The target is a nucleotidyltransferase domain-containing protein from an archaeon. The binding site combines hydrophobic strand residues with a neighbouring loop and helix rich in aromatic rings, bordered by mostly acidic side chains.

Target sequence: MSEKIKEVILDTARKYNVEVEKIILFGSRAKGDHKKGSDWDIMVVTKNEIRNEDEDKFWMEIDKKLVELGIIPELIVVPKEIFEKHKRPAYVFYYAEKEGTVLYQD

The starting design is a helical minibinder of 85 residues: MRERLRRKGEEAVRLVREARDDPGARDRFDDVVAQVHELVGEDPDDPVVKVLLYAQADVLRRPPAAELDRIADELERKLRRVLRR

Predicted starting complex, target first:
């Protein structure tokens, strides 16, 4: 499943000319304590900010394709600058990095 | 602790809506998220904390003002679900 998630995200990024820095699977799926039917918490770190319209289309297509794979995605798309600036306790980026599994690193 | 979490959740929703017209509300929202995180023993998997962390990520992307209202409505709905009112 993780390879399919990575392929969906990278293929979609090419379609919308999005430069992906990193893809992180986090939450219960990354920690291995998930139950059947648990959400898939996925963070896509982009190299640069994306125009709002393009980001929405990018997000929506990934979400749709992952649902078609039979999973319930909880998808976060965030620019690297925001990720790095807020990588500290009480921010989701900190837990994604500390507890997550890197599916892709450019 | 349940009543305190509910009041903090309501404050968080209000602050997201206020961020439309008041930039300082963004900082106060982050403070509320940190306060709830501390209240649950710094457990990022707590359902209330998780909902707040995701809303916070949306707010940090600097959405248009109309989207802040939608984010607040979604946050309120999700909080009601995990807090059972």
């Amino acid at each position: 499943m993780s390879e399919k998630i990575k392929e969906v995200i990278l293929d979609t990024a090419r379609k919308y000319n999005v430069e992906v820095e990193k893809i992180i699977l986090f939450g219960s799926r990354a920690k291995g304590d998930h139950k059947k039917g648990s959400d898939w918490d996925i963070m896509v770190v982009t190299k640069n900010e994306i125009r709002n319209e393009d980001e929405d289309k990018f997000w929506m297509e990934i979400d749709k394709k992952l649902v078609e794979l039979g999973i319930i995605p909880e998808l976060i798309v965030v620019p690297k600058e925001i990720f790095e600036k807020h990588k500290r306790p009480a921010y989701v980026f900190y837990y994604a990095e500390k507890e997550g599994t890197v599916l892709y690193q450019d | 602790m349940r009543e305190r979490l509910r009041r903090k959740g309501e404050e968080a929703v209000r602050l997201v809506r206020e961020a439309r017209d008041d930039p300082g509300a963004r900082d106060r929202f982050d403070d509320v998220v940190a306060q709830v995180h501390e209240l649950v023993g710094e457990d990022p998997d707590d359902p209330v904390v998780k909902v707040l962390l995701y809303a916070q990520a949306d707010v940090l992307r600097r959405p248009p003002a109309a989207e802040l209202d939608r984010i607040a409505d979604e946050l309120e709905r999700k909080l009601r679900r995990v807090l059972r009112r």

All structures and outcomes here are computed predictions, with no experimental check. Each variant is built on the reference, the best design so far. Target residues are always labelled as such, and all others belong to the binder.

## Variant 1

With phenylalanine in place of Leu53 and arginine in place of both Gln56 and Glu74, the design is predicted to bind much worse. Leu53 touches target Ala90, Tyr91, Val92 and Tyr95, whereas phenylalanine keeps only the first and last. His37 also loses target Tyr95. New arginine contacts with target Ala90 and Trp59 apparently cannot compensate.

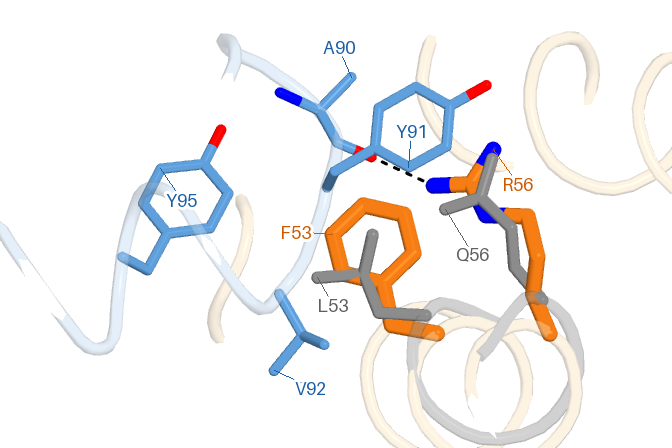
Phenylalanine in place of Leu53 and arginine in place of Gln56 (old gray, new orange), with target Ala90, Tyr91, Val92 and Tyr95 (blue). Throughout, dashed lines are the polar contacts of just the one model drawn; the discussion ignores those that don't recur across predictions.

## Variant 2

Asparagine in place of Asp30 is expected to leave affinity about unchanged, and is not kept. The neutral amide still rests against target Tyr91 but loses the hydrogen bond, suggesting that bond contributes little.

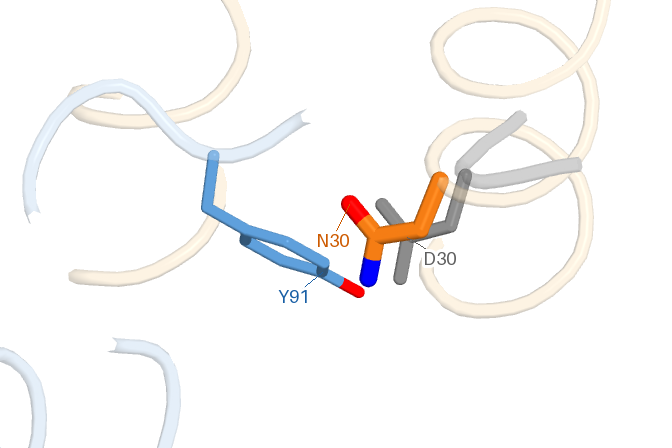
Asparagine in place of Asp30, beside target Tyr91.

## Variant 3

Methionine in place of Arg61 and serine in place of Glu67 are together expected to enhance affinity. Position 61, on helix 3, trades a salt bridge with target Glu55 for contact with target Val78. A flexible, nonpolar chain may suit that strand, though Ser67, which has no steady target contact, could also contribute. Both swaps enter the reference.

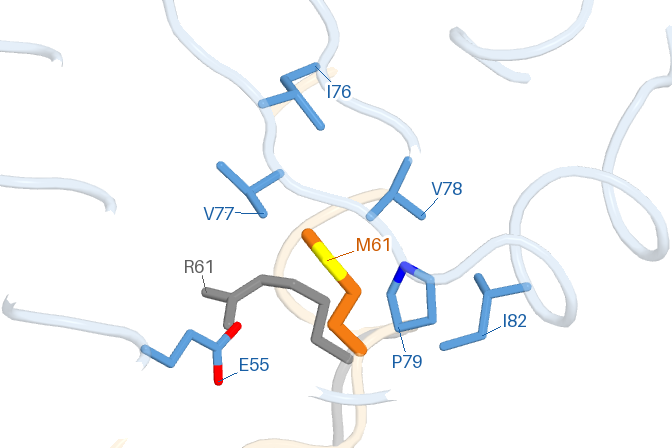
Methionine in place of Arg61, with target Glu55, Val78 and Pro79.

## Variant 4

Asparagine in place of Asp30, leucine in place of His37 and alanine in place of Asp69 are expected to give a stronger binder. On helix 2, Leu37 lies against target Ala90 and Tyr95 without histidine's hydrogen bond to the latter, so nonpolar contact may suffice. Asn30 hydrogen-bonds to target Tyr91, Gln56 gains a bond to the backbone of target Ala90, and Ala69 has no steady partner. All three swaps carry forward, their separate contributions unknown.

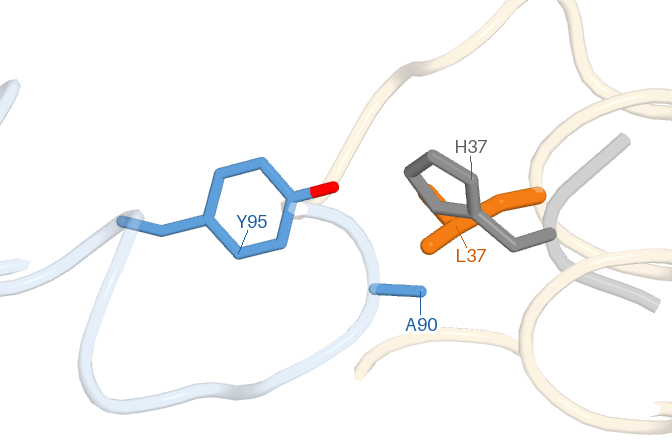
Leucine in place of His37, with target Ala90 and Tyr95.

## Variant 5

Isoleucine in place of Ala34, glutamate in place of Leu37 and phenylalanine in place of Leu53 are expected to reduce affinity sharply. Phe53 keeps leucine's partners this time, Ile34 meets target Ala90, and Glu37 hydrogen-bonds to target Tyr95, but Tyr54 loses target Phe26. The added bulk and charge may fit this patch poorly.

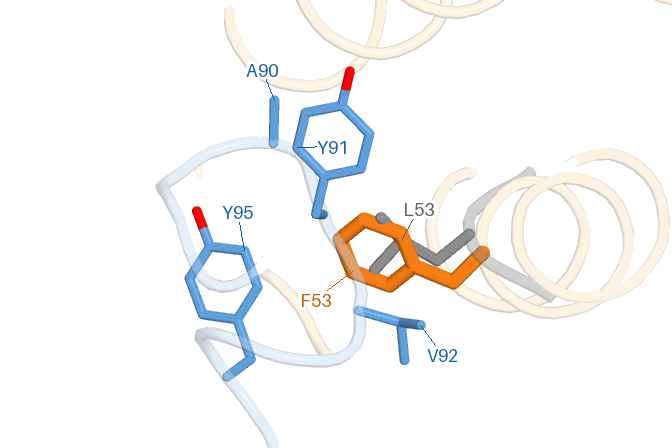
Phenylalanine in place of Leu53, with target Tyr91, Val92 and Tyr95.

## Variant 6

A variant with tyrosine in place of Ala34, isoleucine in place of Leu37 and glutamine in place of Leu53 is predicted to bind far worse. Tyr34 leans on target Ala90 and Ile37 preserves leucine's contacts. Gln53 takes over the backbone hydrogen bond from Gln56 but leaves target Tyr91 and Tyr95, plausibly a poor exchange for covering two rings.

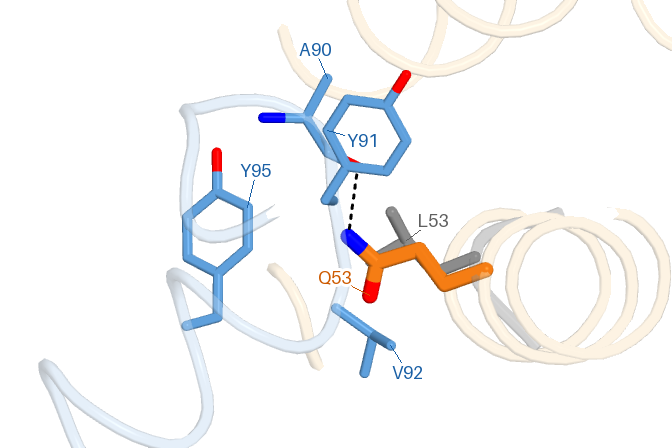
Glutamine in place of Leu53, with target Ala90, Tyr91, Val92 and Tyr95.

## Variant 7

With valine in place of Leu53 and phenylalanine in place of Tyr54, the design is expected to be a much weaker binder. The shorter valine reaches target Val92 but neither neighbouring tyrosine. Phe54 keeps its ring contacts but lacks the hydroxyl that bonds to target Asp41. Either loss could matter.

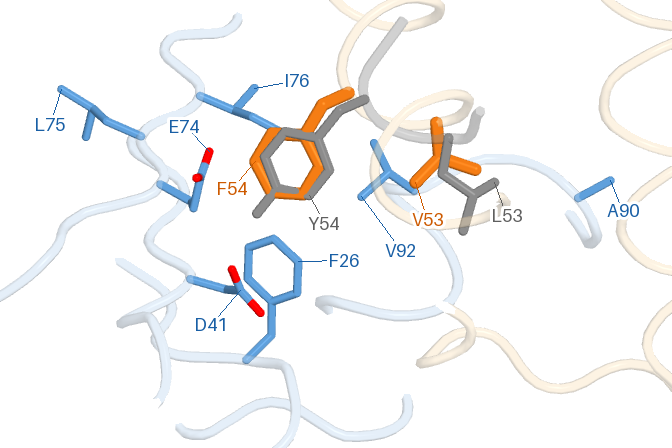
Valine in place of Leu53 and phenylalanine in place of Tyr54, with target Phe26, Asp41 and Val92.

## Variant 8

Arginine in place of Leu37, methionine in place of Leu53 and glutamine in place of Arg62 are expected to reduce affinity greatly. Met53 retains leucine's partners, but the charged Arg37 leaves target Tyr95 and only grazes target Ala90. The neutral Gln62 loses a salt bridge to target Glu55, so the cost may be shared.

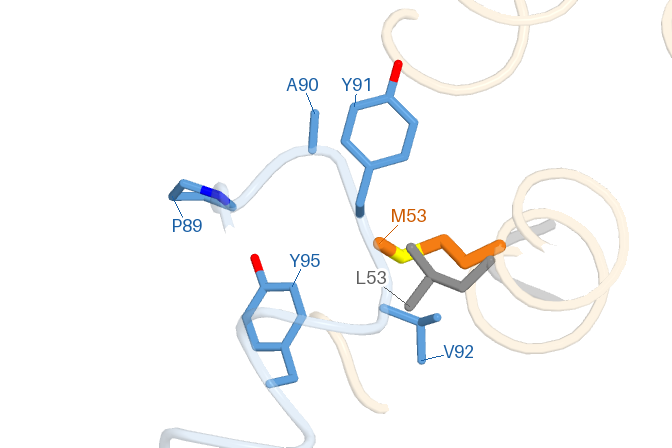
Methionine in place of Leu53, with target Tyr91, Val92 and Tyr95.

## Variant 9

Given serine in place of Asp45, arginine in place of Lys50 and asparagine in place of Gln56, the design is predicted to bind much worse. Ser45 turns a salt bridge with target Lys31 into a hydrogen bond, while Arg50 pairs with target Asp39 as well as Asp41. Asn56 keeps glutamine's contacts with a shorter chain. Leu37 loses both its partners, suggesting that the binder shifts.

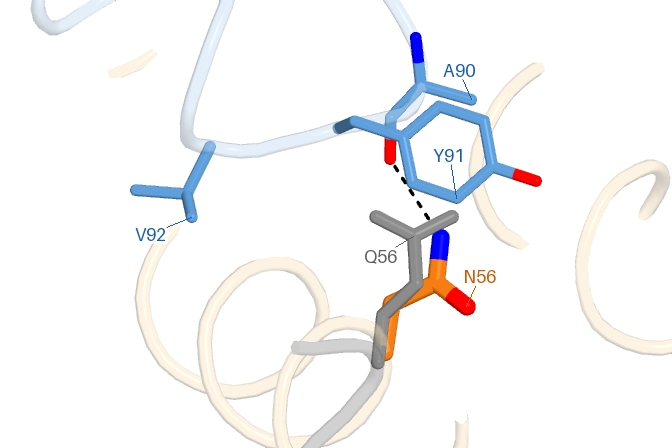
Asparagine in place of Gln56, with target Ala90 and Tyr91.

## Variant 10

With aspartate in place of Pro64, the design is predicted to bind better. Neither residue at this loop position steadily touches the target, but nearby Arg62 now settles against target Asn52. Removing proline's backbone constraint may let the loop adjust. This variant becomes the reference.

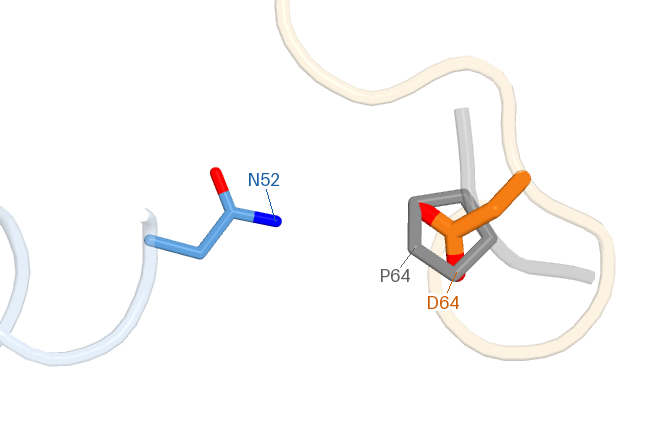
Aspartate in place of Pro64, with target Asn52.

## Variant 11

Phenylalanine in place of Asn30 is expected to give a binder of similar strength. Nonpolar contact with target Tyr91 replaces a hydrogen bond, apparently an even trade. The reference keeps asparagine.

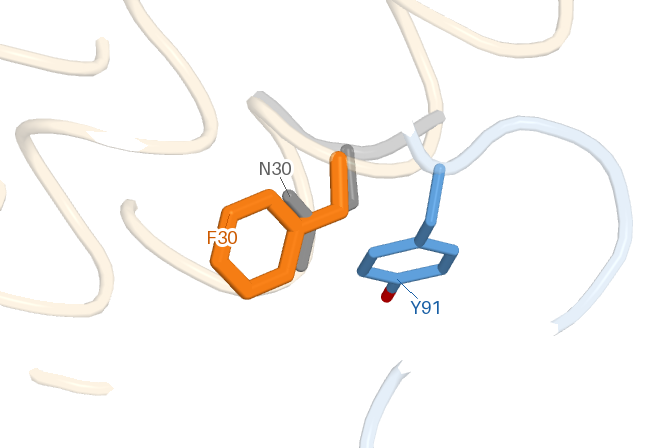
Phenylalanine in place of Asn30, beside target Tyr91.

## Variant 12

Tyrosine in place of Ala57, phenylalanine in place of Leu60 and isoleucine in place of Met61 are expected to reduce affinity greatly. Tyr57 reaches target Ile76, Val77 and Val78, but Phe60 loses leucine's hold on target His86, Tyr91 and Phe93. Ile61 takes those partners, leaving target Val78 and Pro79. The larger rings may push helix 3 out of position.

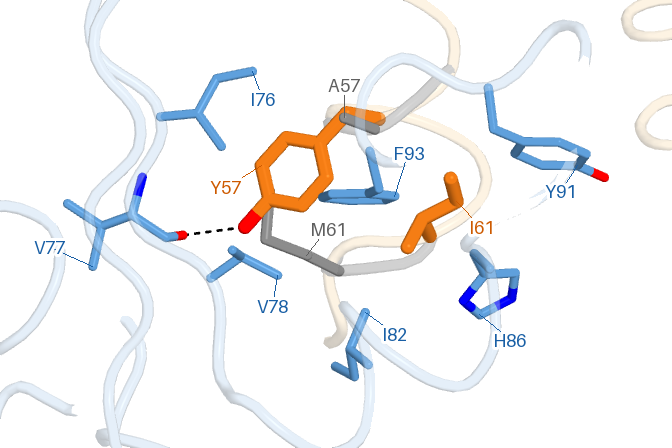
Tyrosine in place of Ala57 and isoleucine in place of Met61, with target Ile76, Val78, His86 and Phe93.

## Variant 13

With valine in place of Lys50, the design is expected to be a weaker binder. Lysine forms a salt bridge with target Asp41, while the short, uncharged valine finds no steady partner. As a lone swap, this supports a role for that charge pair.

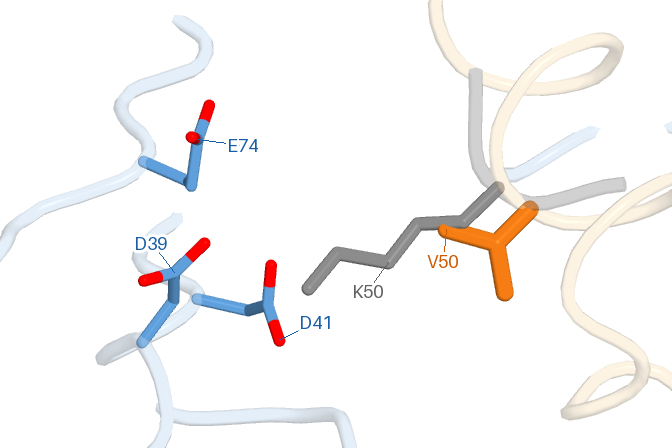
Valine in place of Lys50, with target Asp39, Asp41 and Glu74.

## Variant 14

Isoleucine in place of Pro44 and serine in place of Arg62 are expected to reduce affinity. Ile44 keeps proline's contact with target Tyr95, although Leu53 loses its own. Ser62 gives up hydrogen bonds to target Asn52 and salt bridges to target Glu55 and Asp56, a likely part of the cost.

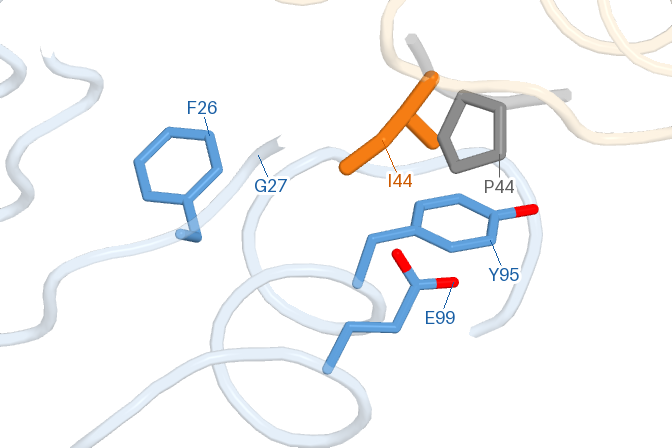
Isoleucine in place of Pro44, with target Phe26 and Tyr95.

## Variant 15

With phenylalanine in place of Tyr54, the design is predicted to bind about equally well. The ring still lies against target Phe26, Glu74 and Ile76, so the lost hydrogen bond to target Asp41 seems dispensable. This points to Val53 as the likelier problem in variant 7. The reference keeps tyrosine.

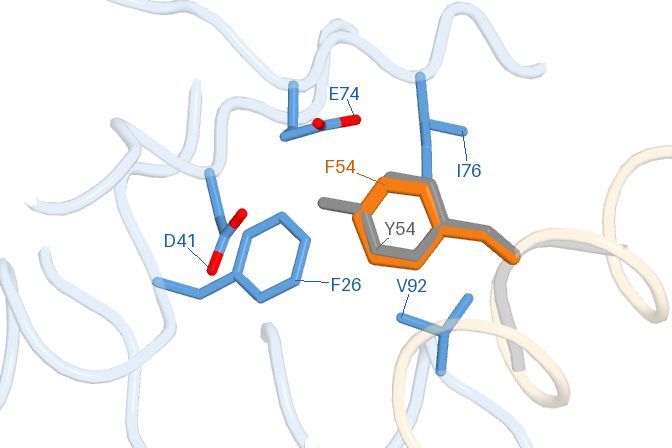
Phenylalanine in place of Tyr54, with target Phe26, Asp41, Glu74 and Ile76.

## Variant 16

Glutamine in place of Tyr54, valine in place of Ala57 and tyrosine in place of Leu60 are expected to make a far weaker binder. Gln54 loses the ring's contacts and merely brushes target Ile76. Val57 adds little, Tyr60 misses target Phe93, and Leu53 leaves target Tyr95. Less hydrophobic contact is the probable cause.

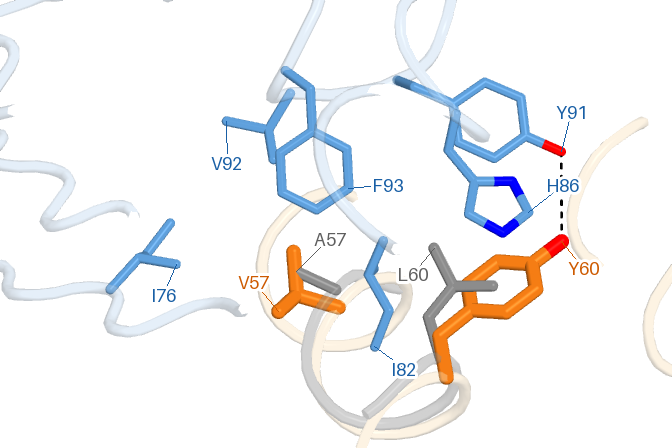
Valine in place of Ala57 and tyrosine in place of Leu60, with target Ile76, His86, Tyr91 and Phe93.

## Variant 17

The variant carrying glutamine in place of Leu53, isoleucine in place of Leu60 and proline in place of Met61 is predicted to bind much worse. Gln53 again misses both target tyrosines. Ile60 and Pro61 touch target Ile82, but contacts with target Phe93, Val78 and Pro79 disappear. Proline, lacking a backbone amide hydrogen, may also disturb the end of helix 3.

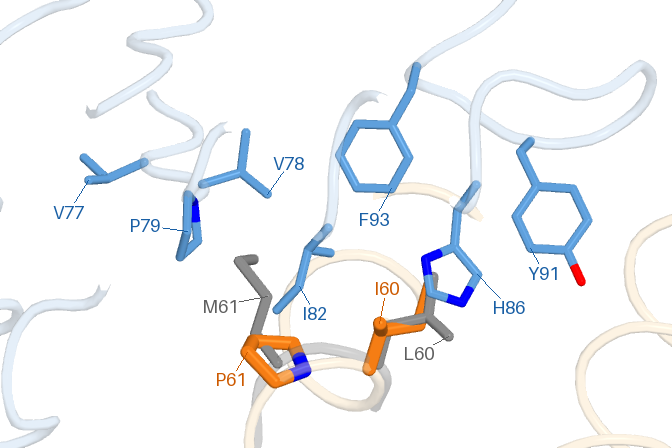
Isoleucine in place of Leu60 and proline in place of Met61, with target Val78, Ile82 and Phe93.

## Variant 18

Glycine in place of Ala34, histidine in place of Gln56 and asparagine in place of Leu60 are expected to reduce affinity sharply. The binder cannot be placed reliably on the target, so contacts offer no explanation. Glycine might loosen helix 2, and asparagine might poorly suit the rings that Leu60 covers.

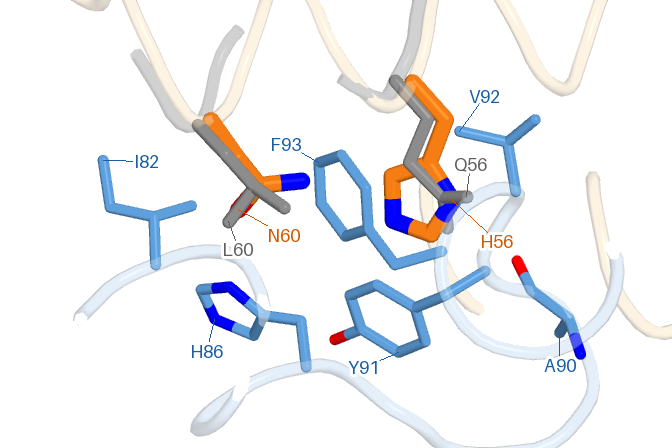
Histidine in place of Gln56 and asparagine in place of Leu60, with target His86, Ala90, Tyr91 and Phe93.

## Variant 19

With tryptophan in place of Val33 and glutamate in place of Met61, the design is predicted to bind far worse. Trp33 rests on and hydrogen-bonds to target Ala90, which valine hardly reaches. Glu61 loses target Val78 and brings negative charge near target Glu55. Repulsion is plausible, though tryptophan's bulk could contribute.

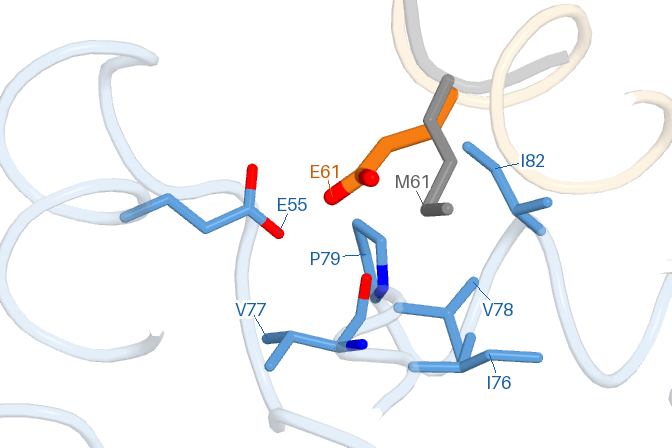
Glutamate in place of Met61, with target Glu55, Val78, Pro79 and Ile82.

## The final design

The best design is variant 10, predicted to bind far better than the start. It carries Asn30, Leu37, Met61, Asp64, Ser67 and Ala69.

Final sequence: MRERLRRKGEEAVRLVREARDDPGARDRFNDVVAQVLELVGEDPDDPVVKVLLYAQADVLMRPDAASLARIADELERKLRRVLRR

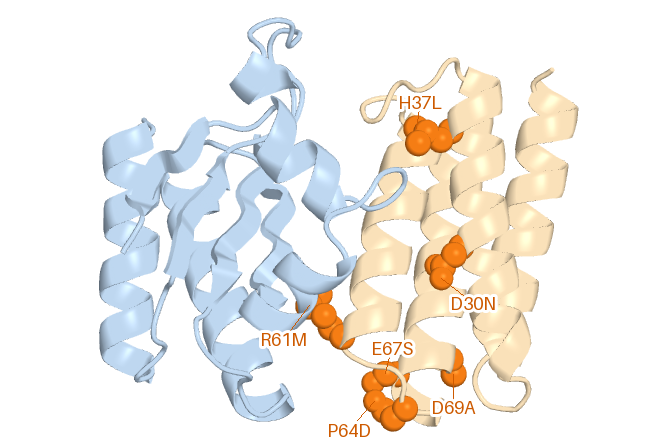
The final complex, with the target pale blue, the binder pale orange and side chains that differ from the start as orange spheres.

The predictions favor a hydrophobic face on helix 3: Leu53 against target Tyr91, Val92 and Tyr95, an aromatic ring at 54 against target Phe26 and Ile76, Leu60 against target His86, Tyr91 and Phe93, and Met61 against target Val78 and Pro79. Leu37 extends this face, and Gln56 bonds to the target's backbone. At the edges, they favor positive charges, with Lys50 meeting target Asp41 and Arg62 meeting target Glu55 and Asp56. Aspartate is preferred to proline at 64, while position 30 tolerates varied chemistry.

They argue against removing those positive charges, placing acids at 37 or 61, enlarging Ala34 or Ala57, and replacing Leu53, Gln56 or Leu60. Apart from the loss of Lys50, these cautions rest on combined swaps, so the cost of each alone remains an inference.